Editing a minibinder against a DUF6642 family protein

Our target was a DUF6642 family protein from Hymenobacter, or possibly one domain of it: MPPHKKNIVCIEGRWERDLTKLNSVAAGLQLLYENKVVAKQCCKQSHSAATTLSLLVEFTQKKYASFSIIYLSFHGSPNIIGFAKEAVTLEELQEKLANKLHGKILHFGSCQTLNVNKRVLTKFLKVTGARAISGFTKDIPFIESTLLDLLYFERCQYRKEMNHVEHDMSSHYSQLCKRLGFRLVTQEQ

The starting minibinder was: MTAWAELAELLKERRRTPPGSPEWRRIERAIRRVQARLDEFERRQAEARERGEPIAKGEGLLAQLAD

Folding the sequences together gives this model.
Amino acid sequence: MPPHKKNIVCIEGRWERDLTKLNSVAAGLQLLYENKVVAKQCCKQSHSAATTLSLLVEFTQKKYASFSIIYLSFHGSPNIIGFAKEAVTLEELQEKLANKLHGKILHFGSCQTLNVNKRVLTKFLKVTGARAISGFTKDIPFIESTLLDLLYFERCQYRKEMNHVEHDMSSHYSQLCKRLGFRLVTQEQ
Amino acid sequence: MTAWAELAELLKERRRTPPGSPEWRRIERAIRRVQARLDEFERRQAEARERGEPIAKGEGLLAQLAD
Repeated sequence: MPPHKKNIVCIEGRWERDLTKLNSVAAGLQLLYENKVVAKQCCKQSHSAATTLSLLVEFTQKKYASFSIIYLSFHGSPNIIGFAKEAVTLEELQEKLANKLHGKILHFGSCQTLNVNKRVLTKFLKVTGARAISGFTKDIPFIESTLLDLLYFERCQYRKEMNHVEHDMSSHYSQLCKRLGFRLVTQEQ
Repeated sequence: MTAWAELAELLKERRRTPPGSPEWRRIERAIRRVQARLDEFERRQAEARERGEPIAKGEGLLAQLAD
């Protein structure tokens, strides 16, 4: 087992118009679990802003303290995660999660959500108390971005400090990180 | 401005507007127009998937897939 175990909770939007088709990052999380990279993981589908915010707040409860990684897998645009009929801004997430993310790493598996001024992200960390916020500044295709998400989560298991994870990402996966615009901002400095 | 960015602004404006007012109804119509654009995006994504093309996690890749 990795020395700095960080379990993963995923909240994921819908990728398929056909409700009988399954396309999900959940298979990738199961891969990490089966190879003992994480001790626990779960993935919850959410089709609305209200359900997503409610799940986020529920996962901040003490009973879920070992779920240090919160993985938001949605469509995105700068400053936004997108749903079929709704959009949620980083400011709205920040407001709802104020003082609720201590010990948490919030990761956005979505296009361009972190394509914002760094000050927006440092304020998010300060208001919510999160250890780190991560995601992408460019458009991302489903497969490549999901694979990079998994590599990132694995690095998180072997480093106590998130700035060391940032270094690992830029040194081990530099070409993919640059192409997708991987971004990680941390309070640990 | 992306459709999600426009939608976020309209939803924010709607929350600040008295329900049922003329302004609220205008905002509602604008929201429905943007939501129709998002439905078209989902439809085009489904077509791209049937062709074996990469699935986008945002509106920007739809333009790239169309080329």

All the structures and binding outcomes I describe were computed, and none was measured.

The first mutant was Leu7→Phe/Phe41→Tyr/Glu59→Lys/Leu61→Arg. Binder Leu7, in the first helix, lay against target Lys85 and Glu86, and Phe41, in the second, against His75. In the binder's tail loop, Glu59 grazed target Gly76 and Leu61 rested on Pro141. The predicted call was strongly unfavorable. No reliable complex emerged, and the starting design remained the current lead.

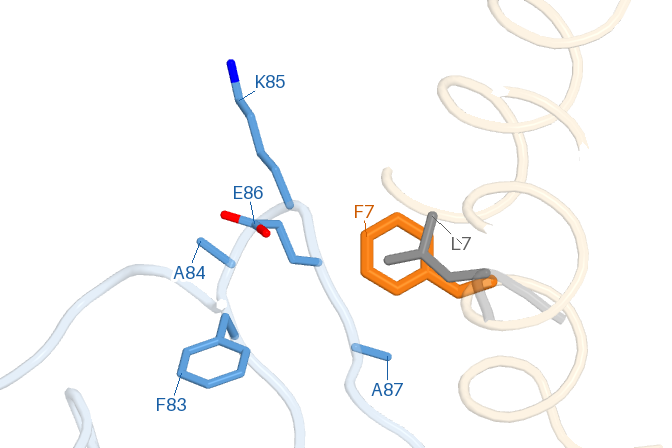
Leu7→Phe near target Lys85 and Glu86, with the old side chain gray, the new one orange and target residues blue. The close-ups each come from a single predicted structure, whose polar contacts are dashed; the text follows the consensus of the predictions, so the two can differ.

Next came Ala5→Val/Arg15→Tyr, in the first helix. Ala5 brushed target Ser77 and Ile80, while Arg15 formed a salt bridge with target Glu92. If I had to sum up the prediction, it was much worse. The binder could not be placed with confidence, perhaps because tyrosine cannot replace that charge pair.

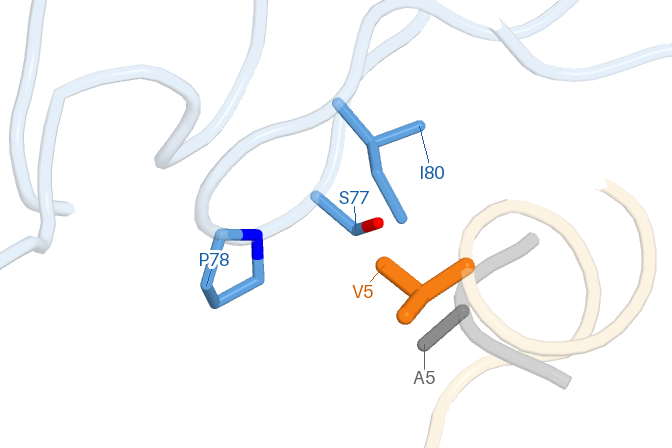
Ala5→Val near target Ser77, Pro78 and Ile80, overlaid on the earlier pose.

Leu7→Lys changed only the leucine beside target Lys85 and Glu86. For predicted binding, it was very harmful, leaving no dependable pose. A positive charge near Lys85, or lost hydrophobic packing, could have been responsible.

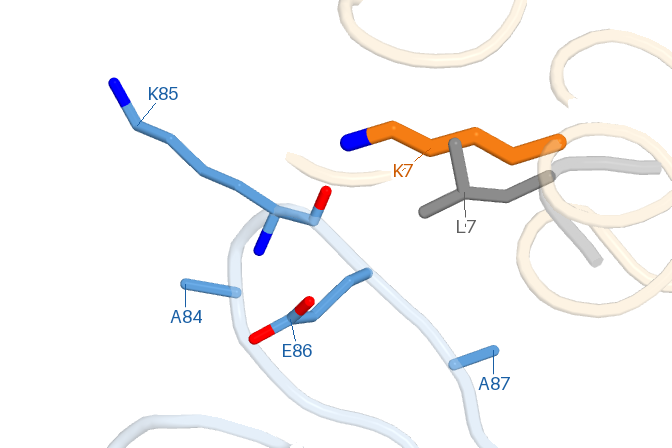
Leu7→Lys near target Lys85, Glu86 and Ala87.

Then came Leu38→Tyr/Arg49→Asn/Ile55→Tyr/Lys57→Ile. Leu38 skimmed target Phe83 and Ala84, Arg49 paired with target Glu16, and Ile55 met target Phe142. Lys57, in the tail, nestled among target Trp15, Ser110, Ile140 and Phe142, with backbone hydrogen bonds to Gly76, Cys111 and Ile140. Had we adopted these edits, the predicted hold would have been far weaker. Without a trustworthy structure, I could not separate their effects.

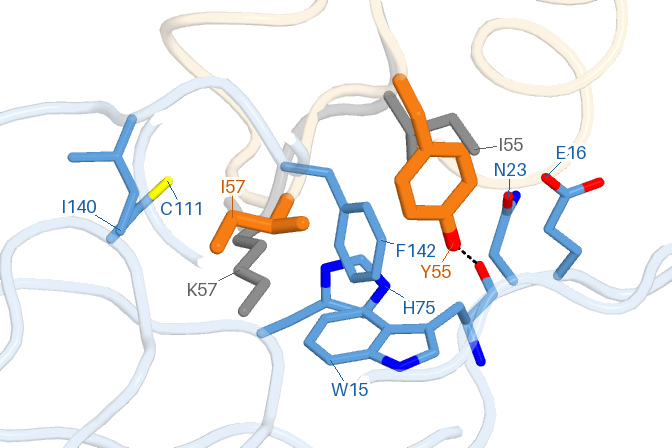
Lys57→Ile and Ile55→Tyr near target Trp15, Ile140 and Phe142.

Lys57→Phe altered that enclosed lysine alone. With it in place, the binder was predicted to underperform the current lead. The ring still packed against target Trp15, Ile140 and Phe142, but the backbone bonds to Cys111 and Ile140 vanished, as did binder Ile55's to Phe142. I inferred that a slender, flexible side chain seated the tail better.

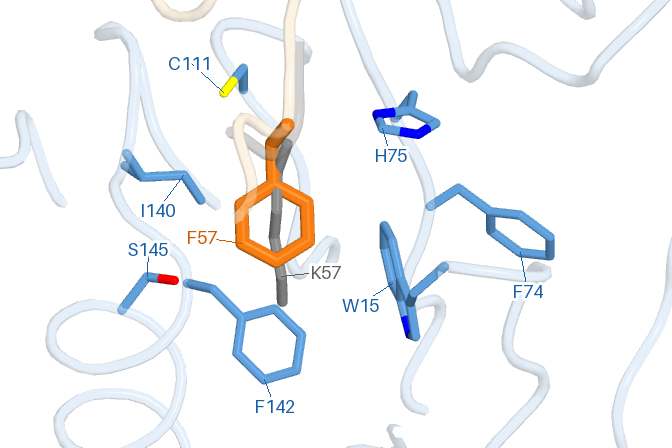
Lys57→Phe among target Trp15, Cys111, Ile140 and Phe142.

In Trp4→Arg/Arg49→Glu/Ala56→Val/Lys57→Ala, Arg49 and Lys57 changed again. Trp4 had packed against target His75, Gly82 and Ala87 and hydrogen-bonded to Phe83's backbone, while Ala56 grazed target His75 and Ile140. Predicted affinity fell steeply, and no convincing complex formed. Repulsion between the new Glu49 and target Glu16 was one possible cause.

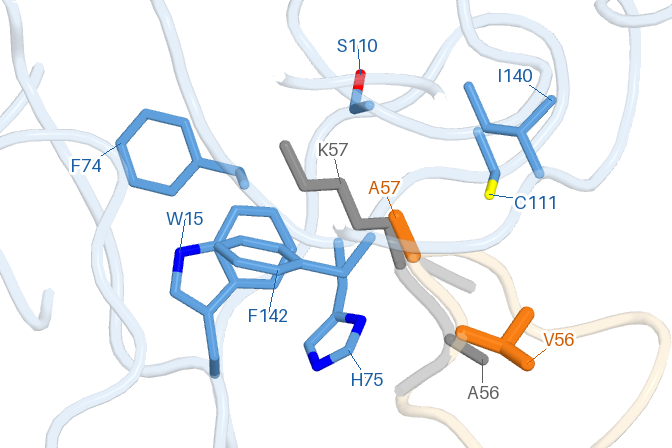
Lys57→Ala and Ala56→Val near target Trp15, His75 and Ile140.

Phe41→Leu/Gly58→Leu replaced the ring on target His75 and a tail glycine lightly touching target His75, Gly76 and Cys111. The computed call was strongly unfavorable, with no credible pose. There may have been no room for a side chain at 58, though the lost ring could also have mattered.

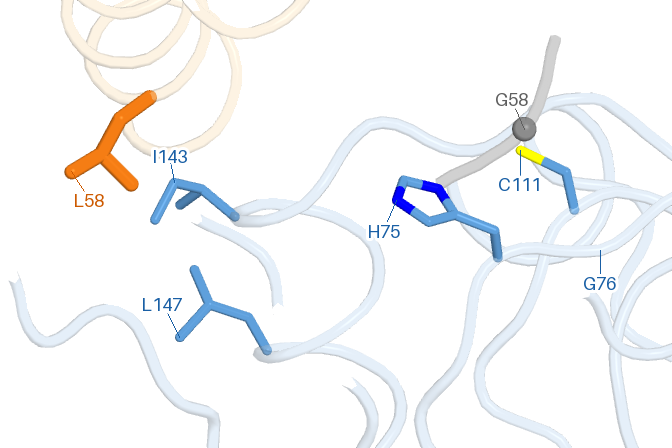
Gly58→Leu near target His75, Gly76 and Cys111, overlaid on the earlier pose.

Trp4→Phe/Leu11→Tyr/Gly58→Asn/Leu61→Tyr revisited Trp4, Gly58 and Leu61, and included Leu11, which just reached target Glu86 and Ala87. In short, the prediction was much worse, and the binder's placement was uncertain. Phenylalanine could not donate Trp4's hydrogen bond, but that was only one suspect.

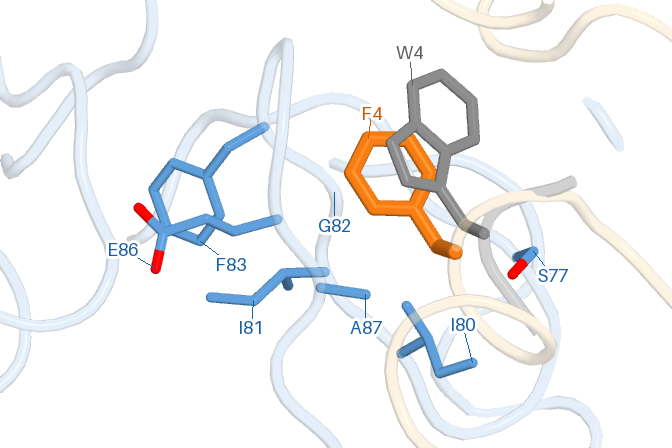
Trp4→Phe near target Ile80, Gly82 and Phe83, overlaid on the earlier pose.

Glu42→Phe/Arg43→Tyr changed neighbors in the second helix. Glu42 had a salt bridge to target Arg17, which Arg43 scarcely touched. For predicted binding, the pair was beneficial, and this mutant became the current lead. Phe42 settled against target His75 and Ala84, Tyr43 lay on Arg17, and binder Gln45 and Ala56 gained hydrogen bonds to His75. The added packing apparently outweighed the lost salt bridge, though neither edit was tested alone.

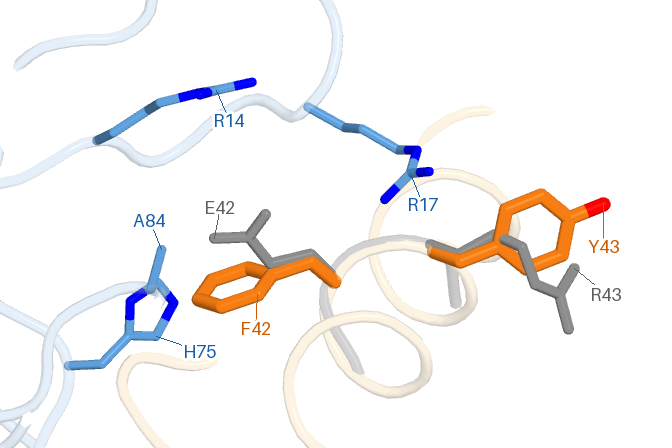
Glu42→Phe and Arg43→Tyr near target Arg17, His75 and Ala84.

Gln35→Arg, also in the second helix, replaced a residue that packed on target Lys85 and hydrogen-bonded to its backbone. Had we adopted it, the predicted hold would have been about equally tight, so the current lead stood. Arginine made the same contacts, which probably explained the tie.

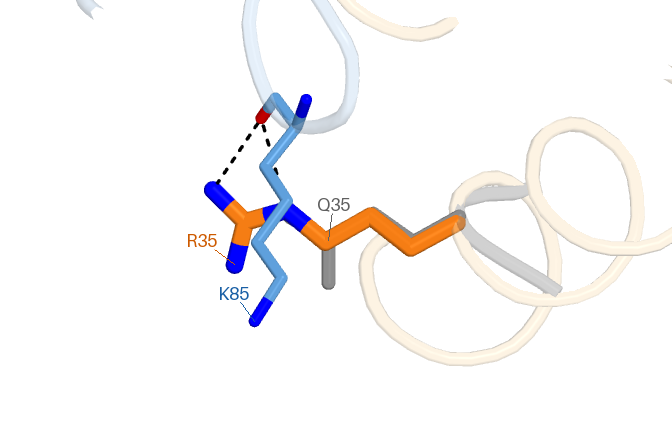
Gln35→Arg beside target Lys85.

Arg49→Lys/Lys57→Ala changed the partner of target Glu16 and the lysine beside target Trp15 and Phe142. With both in place, the binder was predicted to fall far short of the current lead. Lys49 kept the salt bridge, but Ala57 lost the packing on Phe142 and the backbone bond to Ile140, and binder Asp39 lost its salt bridge to target Arg17. I suspected the shortened side chain at 57 most.

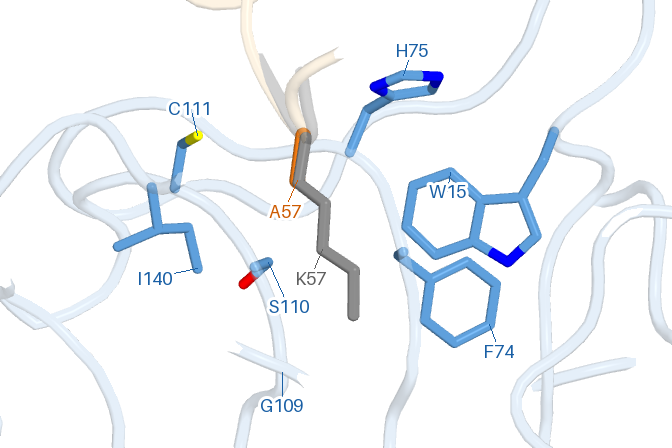
Lys57→Ala near target Trp15, Ser110, Cys111 and Ile140.

Leu11→Tyr/Lys57→Glu replaced the leucine now resting on target Glu86 and that same tail lysine. Expected affinity dropped sharply, and no reliable pose was found. Reversing the charge at 57 was a plausible cause, but the bulky Tyr11 could not be cleared.

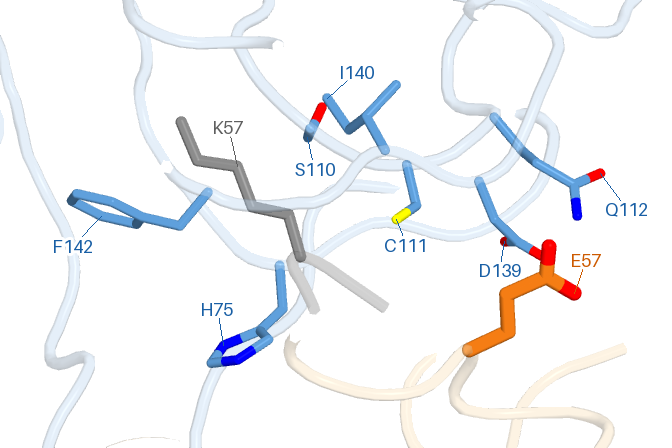
Lys57→Glu near target Ser110, Ile140 and Phe142, overlaid on the earlier pose.

Gln45→Phe removed the second helix's side-chain hydrogen bond from glutamine to target His75. The predicted call was favorable, and this became the current lead. Phe45 packed against target Trp15, Glu16 and His75, and binder Phe42 extended its contacts to Trp15 and Arg17, although Tyr43 left Arg17. This aromatic patch seemed to reward a ring more than a polar bond.

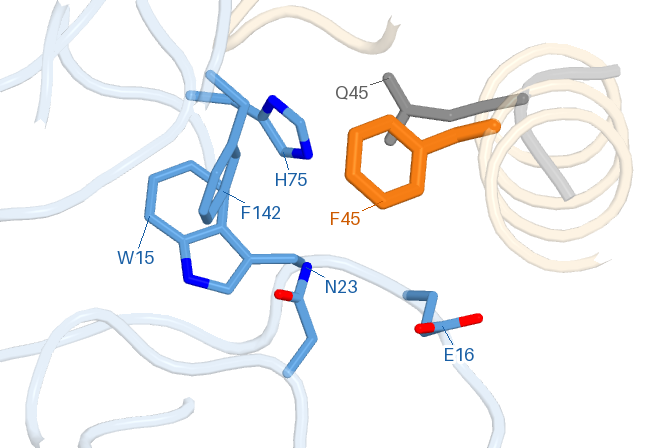
Gln45→Phe near target Trp15, Glu16 and His75.

Next was Trp4→Tyr/Ala5→Gln/Leu11→Glu/Gln35→Arg. Trp4 was bonded to target Phe83's backbone, Ala5 grazed target Ile80, Leu11 lay on Glu86 and Gln35 held Lys85. In a word, the prediction was better, and all four edits entered the current lead. Tyr4 kept the Phe83 bond while packing on target Ile80, Gly82 and Phe83. Gln5 reached target Pro78 and Ile80, and Glu11 hydrogen-bonded to Ala87's backbone. Arg35 preserved the old contacts and had been neutral alone, so the gain probably came from the first helix.

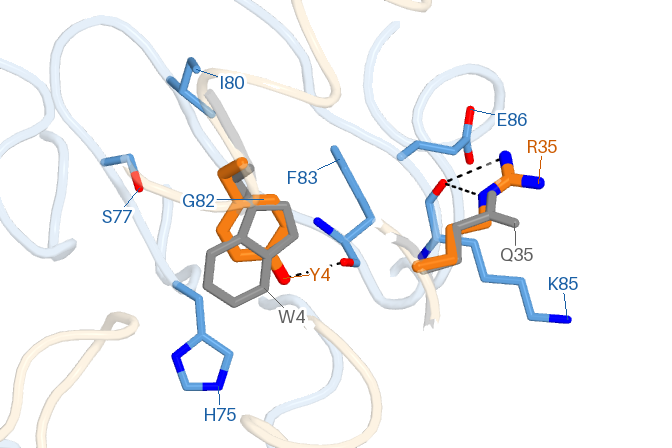
Trp4→Tyr and Gln35→Arg near target Ile80, Phe83 and Lys85.

In Asp39→Lys/Phe41→Trp/Arg49→Asn/Gln64→Asn, Asp39 and Arg49 had been paired with target Arg17 and Glu16, Phe41 lay on His75, and Gln64 had no stable contact. For predicted binding, the set was very harmful. Trp41 still touched His75, but Lys39 put a like charge against Arg17 and Asn49 offered Glu16 only a hydrogen bond. Losing those salt bridges seemed the likeliest reason.

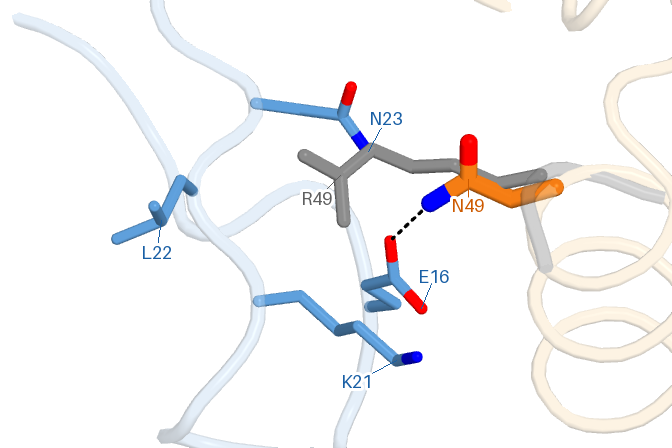
Arg49→Asn near target Glu16, Lys21 and Asn23.

Leu62→Ala/Gln64→Leu changed the far end of the tail, where Leu62 brushed target Pro141 and Gln64 made no lasting contact. Had we adopted the pair, the modelled hold would have been about the same, so it was set aside. Leu64 packed on Pro141 while Ala62 let go, apparently an even trade.

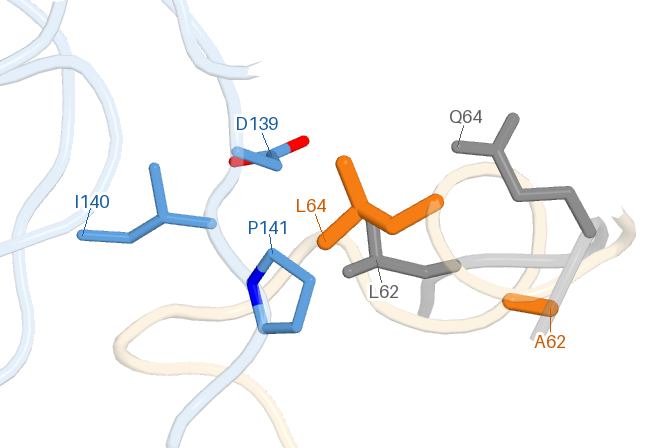
Leu62→Ala and Gln64→Leu near target Pro141, with the old binder overlaid on the new pose.

Lys12→Arg/Trp24→Tyr changed a residue in each helix, neither in steady contact with the target. With these in place, the binder was predicted to roughly match the current lead, which stayed. The new side chains did not engage the target either, presumably explaining the result.

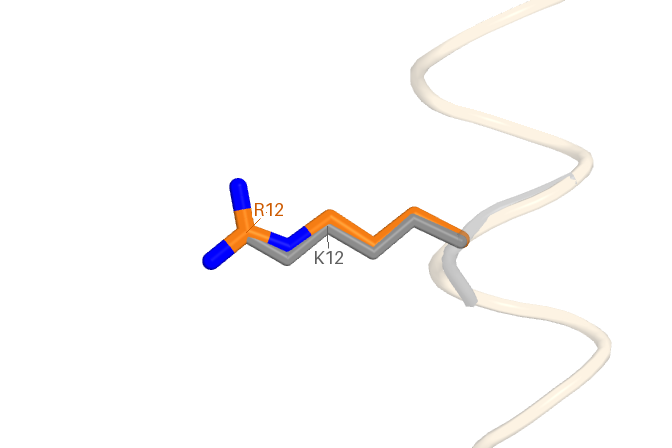
Lys12→Arg, with no target residue close enough to draw.

The best design overall carried Trp4→Tyr/Ala5→Gln/Leu11→Glu/Gln35→Arg/Glu42→Phe/Arg43→Tyr/Gln45→Phe. Its interface was confidently modelled, and it was predicted to bind far better than the start: MTAYQELAELEKERRRTPPGSPEWRRIERAIRRVRARLDEFFYRFAEARERGEPIAKGEGLLAQLAD

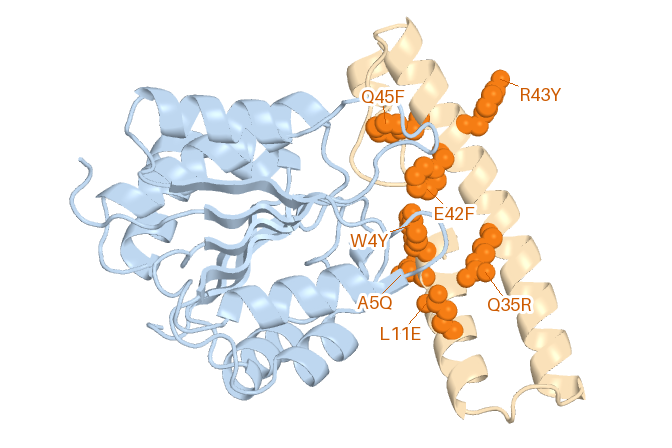
The final complex, with the target pale blue, the binder pale orange and side chains that differ from the start as orange spheres.

So what did this target want? The predictions favored aromatic rings at binder positions 41, 42 and 45, covering target His75 and Trp15, flanked by complementary charges: Asp39 for target Arg17, Arg49 for Glu16 and Glu50 for Lys21. In the first helix, they favored a hydrogen-bonding ring at 4, leucine at 7, and polar Gln5 and Glu11, with Arg15 paired to target Glu92. Position 35 accepted glutamine or arginine.

In the tail, they favored keeping Lys57, whose every replacement came in a mutant predicted to bind worse. In the final model its backbone bonded to target Gly76, Cys111 and Ile140, while its long side chain reached Ser145, Thr146 and a salt bridge with Asp149. The clearest things to avoid were lysine at 7 and phenylalanine at 57. Side chains at Gly58 and reversed charges at 39 or 49 also looked risky, although those were only tried alongside other edits.